The target is a ferritin-like domain-containing protein from Rhodobacterales.

Target sequence: MATTVGTENTAEKLIENCILLEHDAIAAYDTVIERLDSAEYKAQVSAFRDDHHAHLDALRTLAEAHGVTPPTEGDMKQMLTTGKVKLADMMGDDASILRAMSTNESDTVSAYQHASENASLPAEMAGMVETALADEKRHKAWMESHSTAD

Starting binder sequence: MTKDEAIEIIAKYFNYKARMEYEGKADDEEVRKDIEYKEKESRKLAKEYGLEKGFDELDEEQNQ

This is the structural model for those sequences.
Amino acid sequence: MATTVGTENTAEKLIENCILLEHDAIAAYDTVIERLDSAEYKAQVSAFRDDHHAHLDALRTLAEAHGVTPPTEGDMKQMLTTGKVKLADMMGDDASILRAMSTNESDTVSAYQHASENASLPAEMAGMVETALADEKRHKAWMESHSTAD
Amino acid sequence: MTKDEAIEIIAKYFNYKARMEYEGKADDEEVRKDIEYKEKESRKLAKEYGLEKGFDELDEEQNQ
Repeated sequence: MATTVGTENTAEKLIENCILLEHDAIAAYDTVIERLDSAEYKAQVSAFRDDHHAHLDALRTLAEAHGVTPPTEGDMKQMLTTGKVKLADMMGDDASILRAMSTNESDTVSAYQHASENASLPAEMAGMVETALADEKRHKAWMESHSTAD
Repeated sequence: MTKDEAIEIIAKYFNYKARMEYEGKADDEEVRKDIEYKEKESRKLAKEYGLEKGFDELDEEQNQ
């Protein structure tokens, strides 16, 4: 069963859980960047991590507008997202790390897809959700294309 | 079963254990038994797929 983030019944919970999701994603990105061998891949993945920081900034603005105190760190899902990366690193190549990370990105895609379809989605959040969904699909596609060993 | 599937199962075990401990449920007898069962199965997978070093690293980090 994939993430239930994006299916919340209130705008406030949706915003809060998306913030937690972004913190968990950034933690996984930090681990990926640390474990990758390729400088080119580190640079590309760092650019993807910057997209997550931009999502987080947008979500913080939405939280303020909705009277939500934004979480300042992620939740226990970090153990899953970073754990997959650390285990994949044991395979000895960057492709395995990126393949594990692509499964993390699949969950993020699902979350923003759910958010885009959520009746509780505030109108002012729709733009950032559309952008985030496109970003996550792009991140996932890049990781998948580089996750097959040559 | 693929190596990628084994990695996901093992990572889910560590996530489950961490969540139960954070929520204060790890002292419940049924939860404790479930954690022990999942640990045994996850170590078996780690051994089968050459992931023991990664398993031990995660185990050590979680028990800090």

Every structure, gain, loss and neutral effect described here is computed rather than measured.

Problem: What does p.Asp4Ser, in the binder's first helix, do to the starting design?

Solution: It is predicted to be tolerated, and the starting design remains the reference, the best design so far. Asp4 forms a salt bridge with target Arg99. Serine instead hydrogen-bonds to target Asp150, which binder Thr2 now also contacts. These new interactions may offset the lost charge pair.

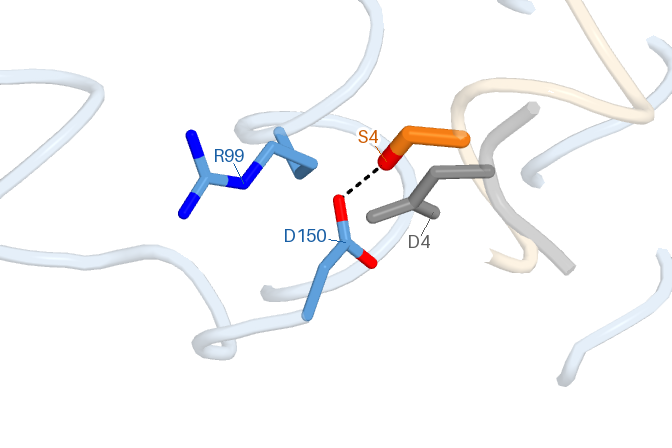
The p.Asp4Ser site, with the old side chain in gray, the new one in orange, and target Arg99 and Asp150 in blue. Throughout, dashed lines are the polar contacts of just the one model drawn; a bond that most other predictions lack is treated as absent in the text.

Problem: How does p.Phe14His, further along helix 1, compare with the reference?

Solution: Computed binding stays about level, so Phe14 is retained. Either ring only grazes target Met79, although binder Ala18 gains contact with that methionine in the variant. Such marginal contact may explain why a more polar ring matters little.

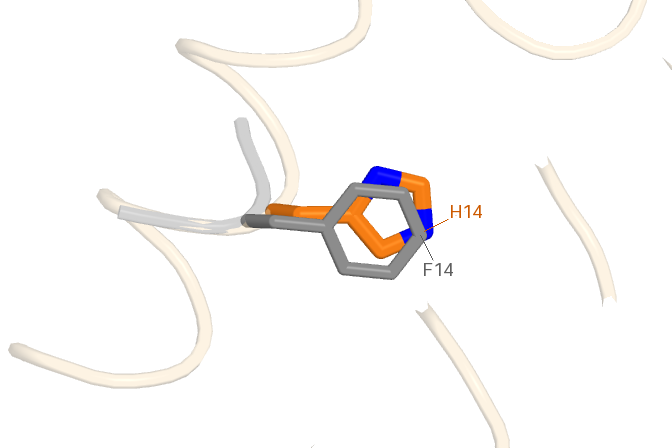
The p.Phe14His site, with no target residue near enough to be drawn.

Problem: What follows from p.Gly54Ala in the binder's third helix?

Solution: The predicted effect is neutral, and the substitution is not adopted. Gly54 lightly brushes target Leu87 and Met90. The alanine variant cannot be positioned reliably, so how the extra methyl group fits is uncertain.

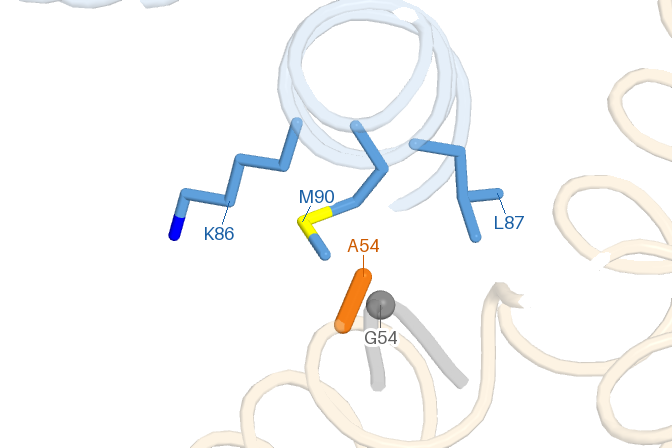
Binder p.Gly54Ala beside target Lys86, Leu87 and Met90.

Problem: How does the binder fare with p.Asn15Tyr in helix 1?

Solution: This is a large predicted gain, and the variant becomes the reference. Asn15 rests against target Leu80 alone, whereas tyrosine also reaches target Met76 and Lys77. A broad aromatic ring probably suits this patch because it can cover methionine, leucine and the hydrocarbon stretch of lysine, which a short polar amide cannot.

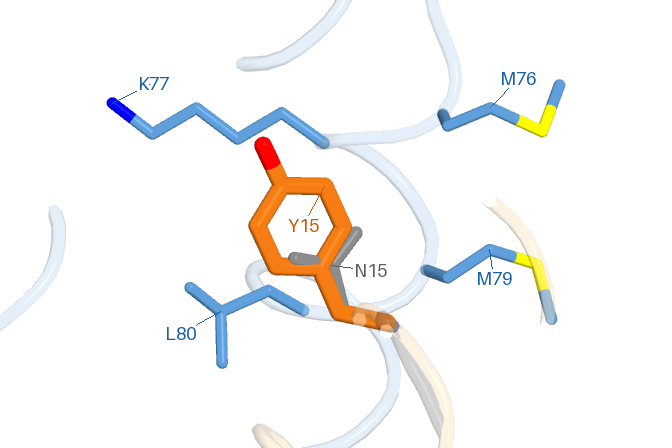
Target Met76, Lys77, Met79 and Leu80 around p.Asn15Tyr.

Problem: With Tyr15 in place, what is the effect of p.Ala11Gly, one turn earlier?

Solution: Computed binding goes down sharply, so Ala11 stays. Alanine sits against target Lys84, while glycine only skims target Leu80 and Leu87. Binder Glu8 picks up contact with that lysine without making up the difference. Removing the methyl group likely leaves a gap, and glycine's flexibility may also weaken the helix.

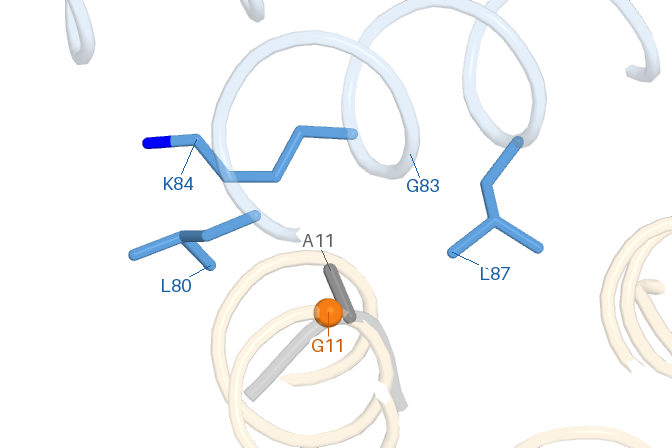
Binder p.Ala11Gly with target Leu80, Gly83, Lys84 and Leu87.

Problem: Back near the start of helix 1, where does p.Asp4Gln rank?

Solution: It scores below the reference and is dropped. Glutamine lies against target Arg99 and Ala100 but, being neutral, cannot keep aspartate's salt bridge to the arginine. Lost charge is not the whole explanation, since serine is tolerated here. The difference may be that glutamine lacks serine's compensating hydrogen bond to target Asp150.

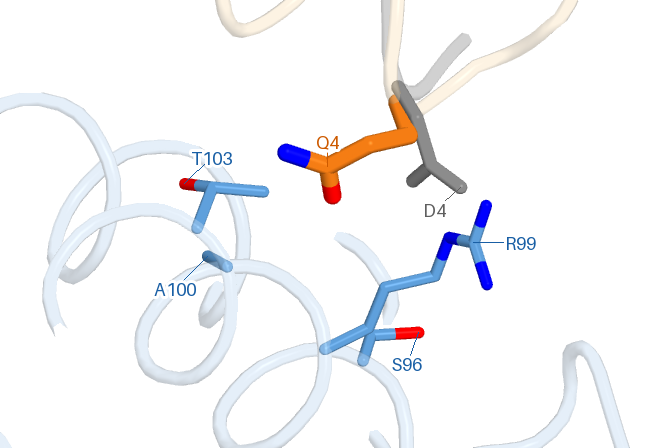
Target Ser96, Arg99, Ala100 and Thr103 near p.Asp4Gln.

Problem: What happens when helix 1 carries p.Tyr15Pro?

Solution: The substitution is predicted to be severely damaging, and Tyr15 is kept. Tyrosine's contacts with target Met76, Lys77 and Leu80 give way to an uncertain placement. Proline removes the aromatic ring and lacks the backbone hydrogen-bond donor that a helix uses, so both packing and helix shape could suffer.

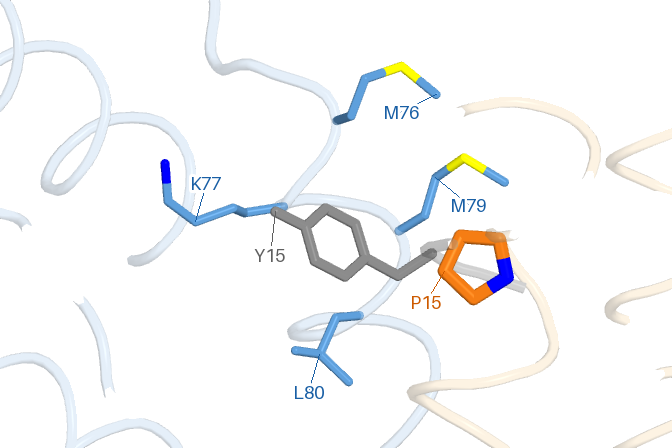
Binder p.Tyr15Pro alongside target Met76, Lys77, Met79 and Leu80.

Problem: In helix 3, how does p.Leu58Tyr affect the prediction?

Solution: A large predicted loss leaves the reference unchanged. Leu58 nestles against target Gly83, Lys86 and Leu87, while the tyrosine variant yields no dependable arrangement. A glycine on a helix surface can leave a shallow hollow, and this one plausibly accepts leucine but not a longer, rigid ring.

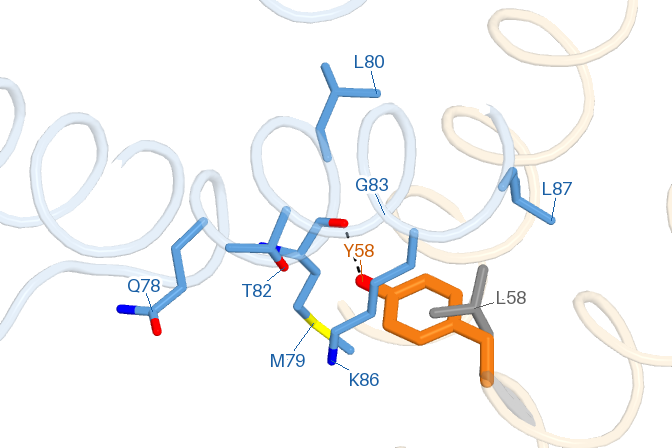
The p.Leu58Tyr site amid target residues including Met79, Gly83, Lys86 and Leu87.

Problem: What does p.Ile10Phe do in helix 1?

Solution: The variant scores far below the reference and is set aside. Ile10 leans on target Leu87, but the geometry with phenylalanine is unresolved. Both side chains are hydrophobic, which suggests that size or shape is the obstacle.

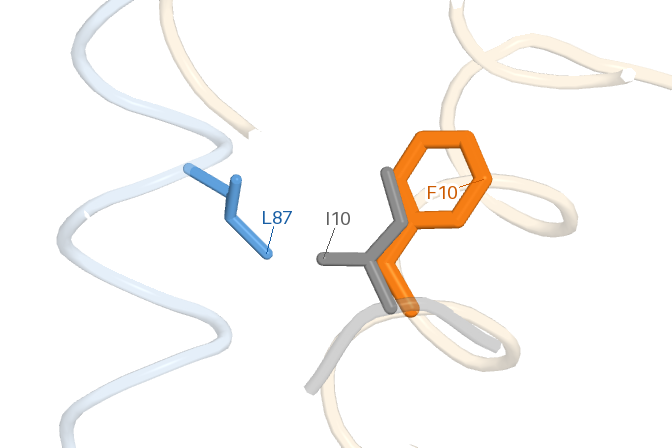
Binder p.Ile10Phe next to target Leu87.

Problem: Near the end of helix 3, what comes of p.Gln62Leu?

Solution: Computed binding goes up, and Leu62 joins Tyr15 in the new reference. Gln62 lies against target Met79, which leucine only brushes. Meanwhile, binder Phe14 settles onto that methionine, and binder Leu58 loses contact with target Lys86. The benefit may be indirect, through rearranged nonpolar packing, but the contacts do not clearly explain it.

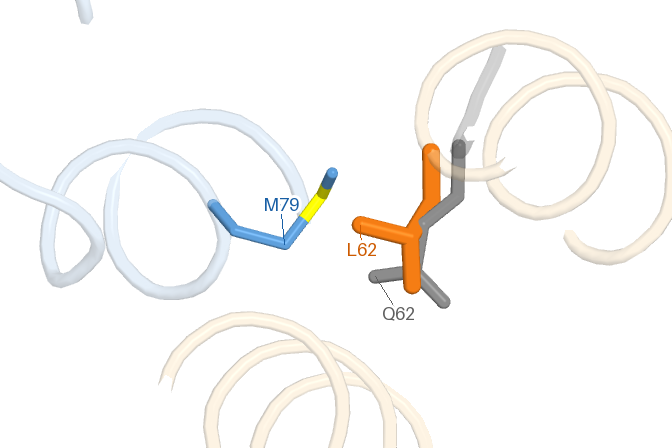
Target Met79 near p.Gln62Leu.

Problem: How does this reference respond to p.Ile10Glu in helix 1?

Solution: The predicted loss is large, so Ile10 remains. Its close fit against target Leu87 dwindles to a glancing contact, and a carboxylate is a poor partner for leucine. Together with the phenylalanine result, this suggests that the position needs both nonpolar character and moderate size.

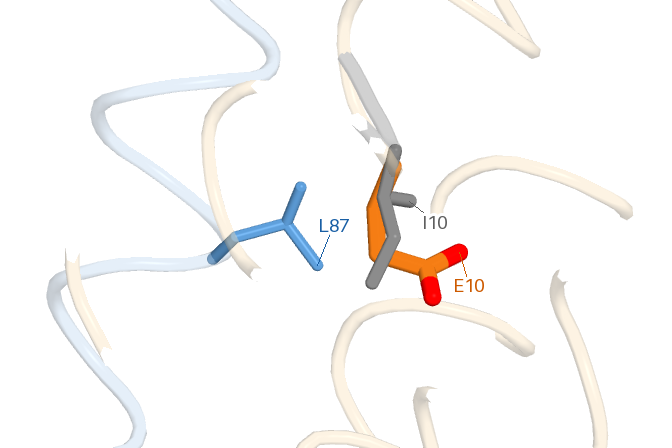
The p.Ile10Glu site with target Leu87.

Problem: What is the outcome of p.Glu8Lys, a charge reversal in helix 1?

Solution: It is predicted to be strongly damaging and is not carried forward. Glu8 has no consistent target contact in this reference, and lysine just reaches target Thr103, so direct contacts explain little. One possibility is repulsion between the new positive charge and nearby target Lys84.

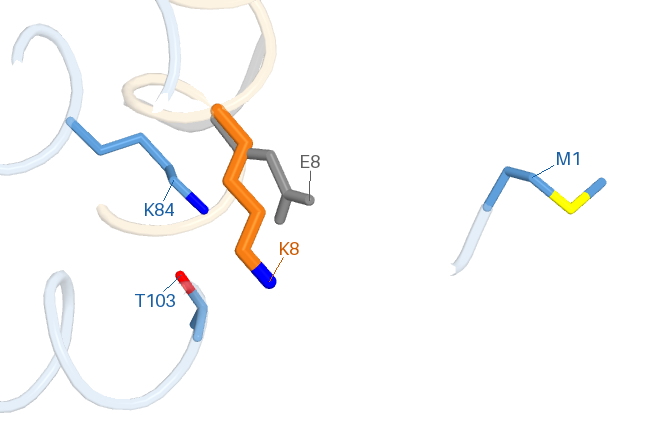
Binder p.Glu8Lys with target Met1, Lys84 and Thr103.

Problem: Where does p.Tyr15Gln, in helix 1, stand against the reference?

Solution: It scores far below, and tyrosine stays. Glutamine keeps the contacts with target Lys77 and Leu80 but loses target Met76. New contacts from binder Ala11 to target Leu80 and from binder Arg19 to target Met76 do not compensate. As with the original asparagine, an amide seems to cover this patch less well than a ring.

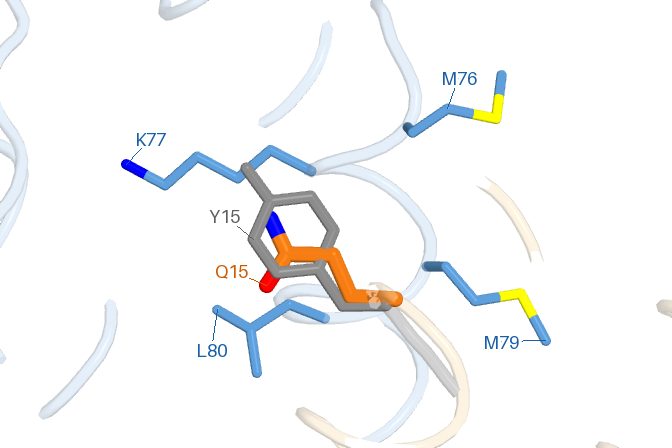
Target Met76, Lys77, Met79 and Leu80 beside p.Tyr15Gln.

Problem: What does the prediction make of p.Gly54Gln in helix 3?

Solution: Computed binding goes down steeply, and Gly54 is retained. Glycine lies just within reach of target Leu87 and Met90, while the glutamine variant has no trustworthy placement. Because alanine is tolerated, a longer polar side chain may be too much for this nonpolar spot, though neither variant's structure can confirm that.

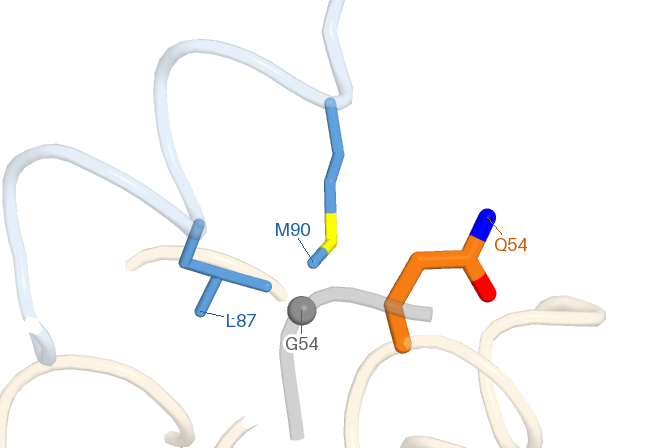
Binder p.Gly54Gln near target Leu87 and Met90.

Problem: How does p.Arg19Gln, one turn beyond binder Tyr15, turn out?

Solution: It is predicted to be advantageous, and the reference now carries Tyr15, Gln19 and Leu62. Arginine hardly meets target Met76, whereas glutamine rests against it, and binder Ala11 gains contact with target Leu80. A shorter, uncharged side chain may settle more easily beside methionine.

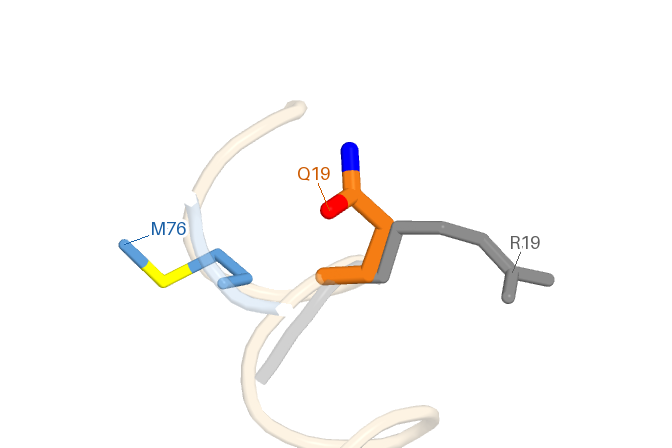
The p.Arg19Gln site with target Met76.

Problem: What results from p.Leu51Trp in helix 3?

Solution: It brings a large predicted loss, so Leu51 stays. Leucine spans target Leu87, Met90 and Met91, while tryptophan keeps the methionines but loses Leu87. The bulky, flat indole probably cannot sit as snugly in this cluster, despite offering more hydrophobic surface.

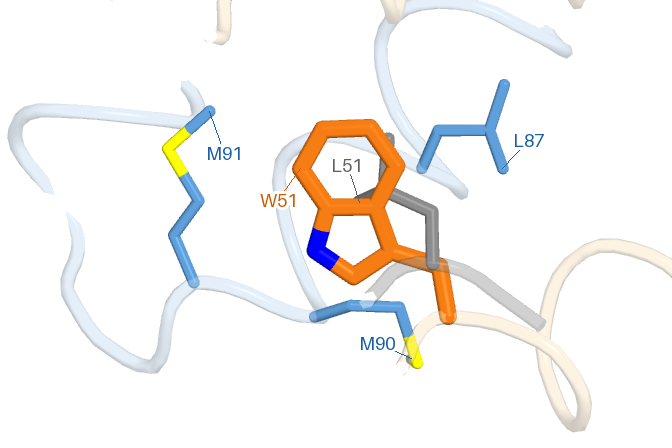
Target Leu87, Met90 and Met91 around p.Leu51Trp.

Problem: How does p.Ile7Trp in helix 1 compare with the reference?

Solution: The variant scores far below it and is discarded. Ile7 fits against target Lys84, Leu87 and Ala88, but with tryptophan the model offers no reliable fit. Crowding at a closely packed position is a plausible cause.

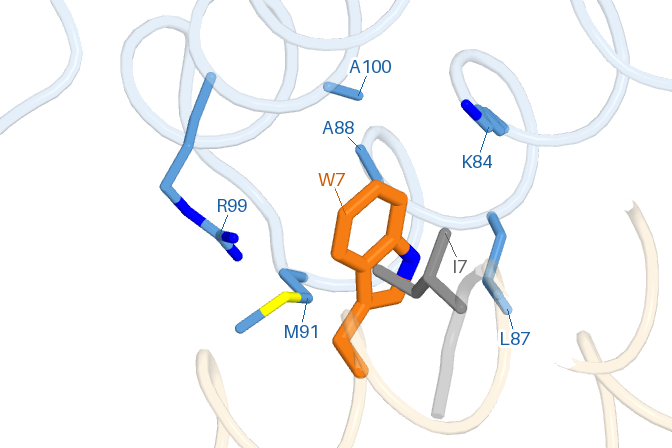
Binder p.Ile7Trp among target residues including Lys84, Leu87, Ala88 and Met91.

The best design overall is p.Asn15Tyr/p.Arg19Gln/p.Gln62Leu, which scores far above the starting binder and has a confidently predicted interface.

Final binder sequence: MTKDEAIEIIAKYFYYKAQMEYEGKADDEEVRKDIEYKEKESRKLAKEYGLEKGFDELDEELNQ

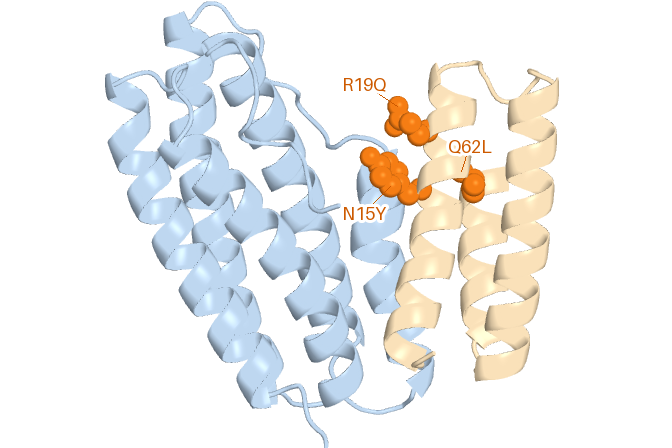
The whole final complex, with the target in pale blue, the binder in pale orange and the side chains of p.Asn15Tyr/p.Arg19Gln/p.Gln62Leu as orange spheres.

The predictions favor a binder whose first and third helices cover the target's largely nonpolar helical face from Met76 to Met91. At the Met76 end, they favor an aromatic side chain at binder position 15, where tyrosine gives the largest gain and amides or proline fare much worse. Binder Ala18, Gln19 and Tyr22 also contact target Met76, with glutamine preferred to arginine at 19. Binder Phe14 covers target Met79, and leucine is preferred to glutamine at binder position 62 despite making little direct contact.

Around target Leu87, the predictions favor medium-sized aliphatic side chains: binder Ile7, Ile10, Leu51 and Leu58. The aromatic replacement tried at each is a large predicted loss, as is glutamate at 10. Small residues matter too, with alanine favored over glycine at binder position 11, and glycine or alanine over glutamine at 54.

Complementary charges border this core in the final model, where binder Asp4, Glu8, Glu57 and Glu61 pair with target Arg99, Lys84, Arg35 and Lys86, respectively. The last two pairs are untested by substitution. Serine can stand in at binder position 4, but the predictions argue against glutamine there and strongly against lysine at 8.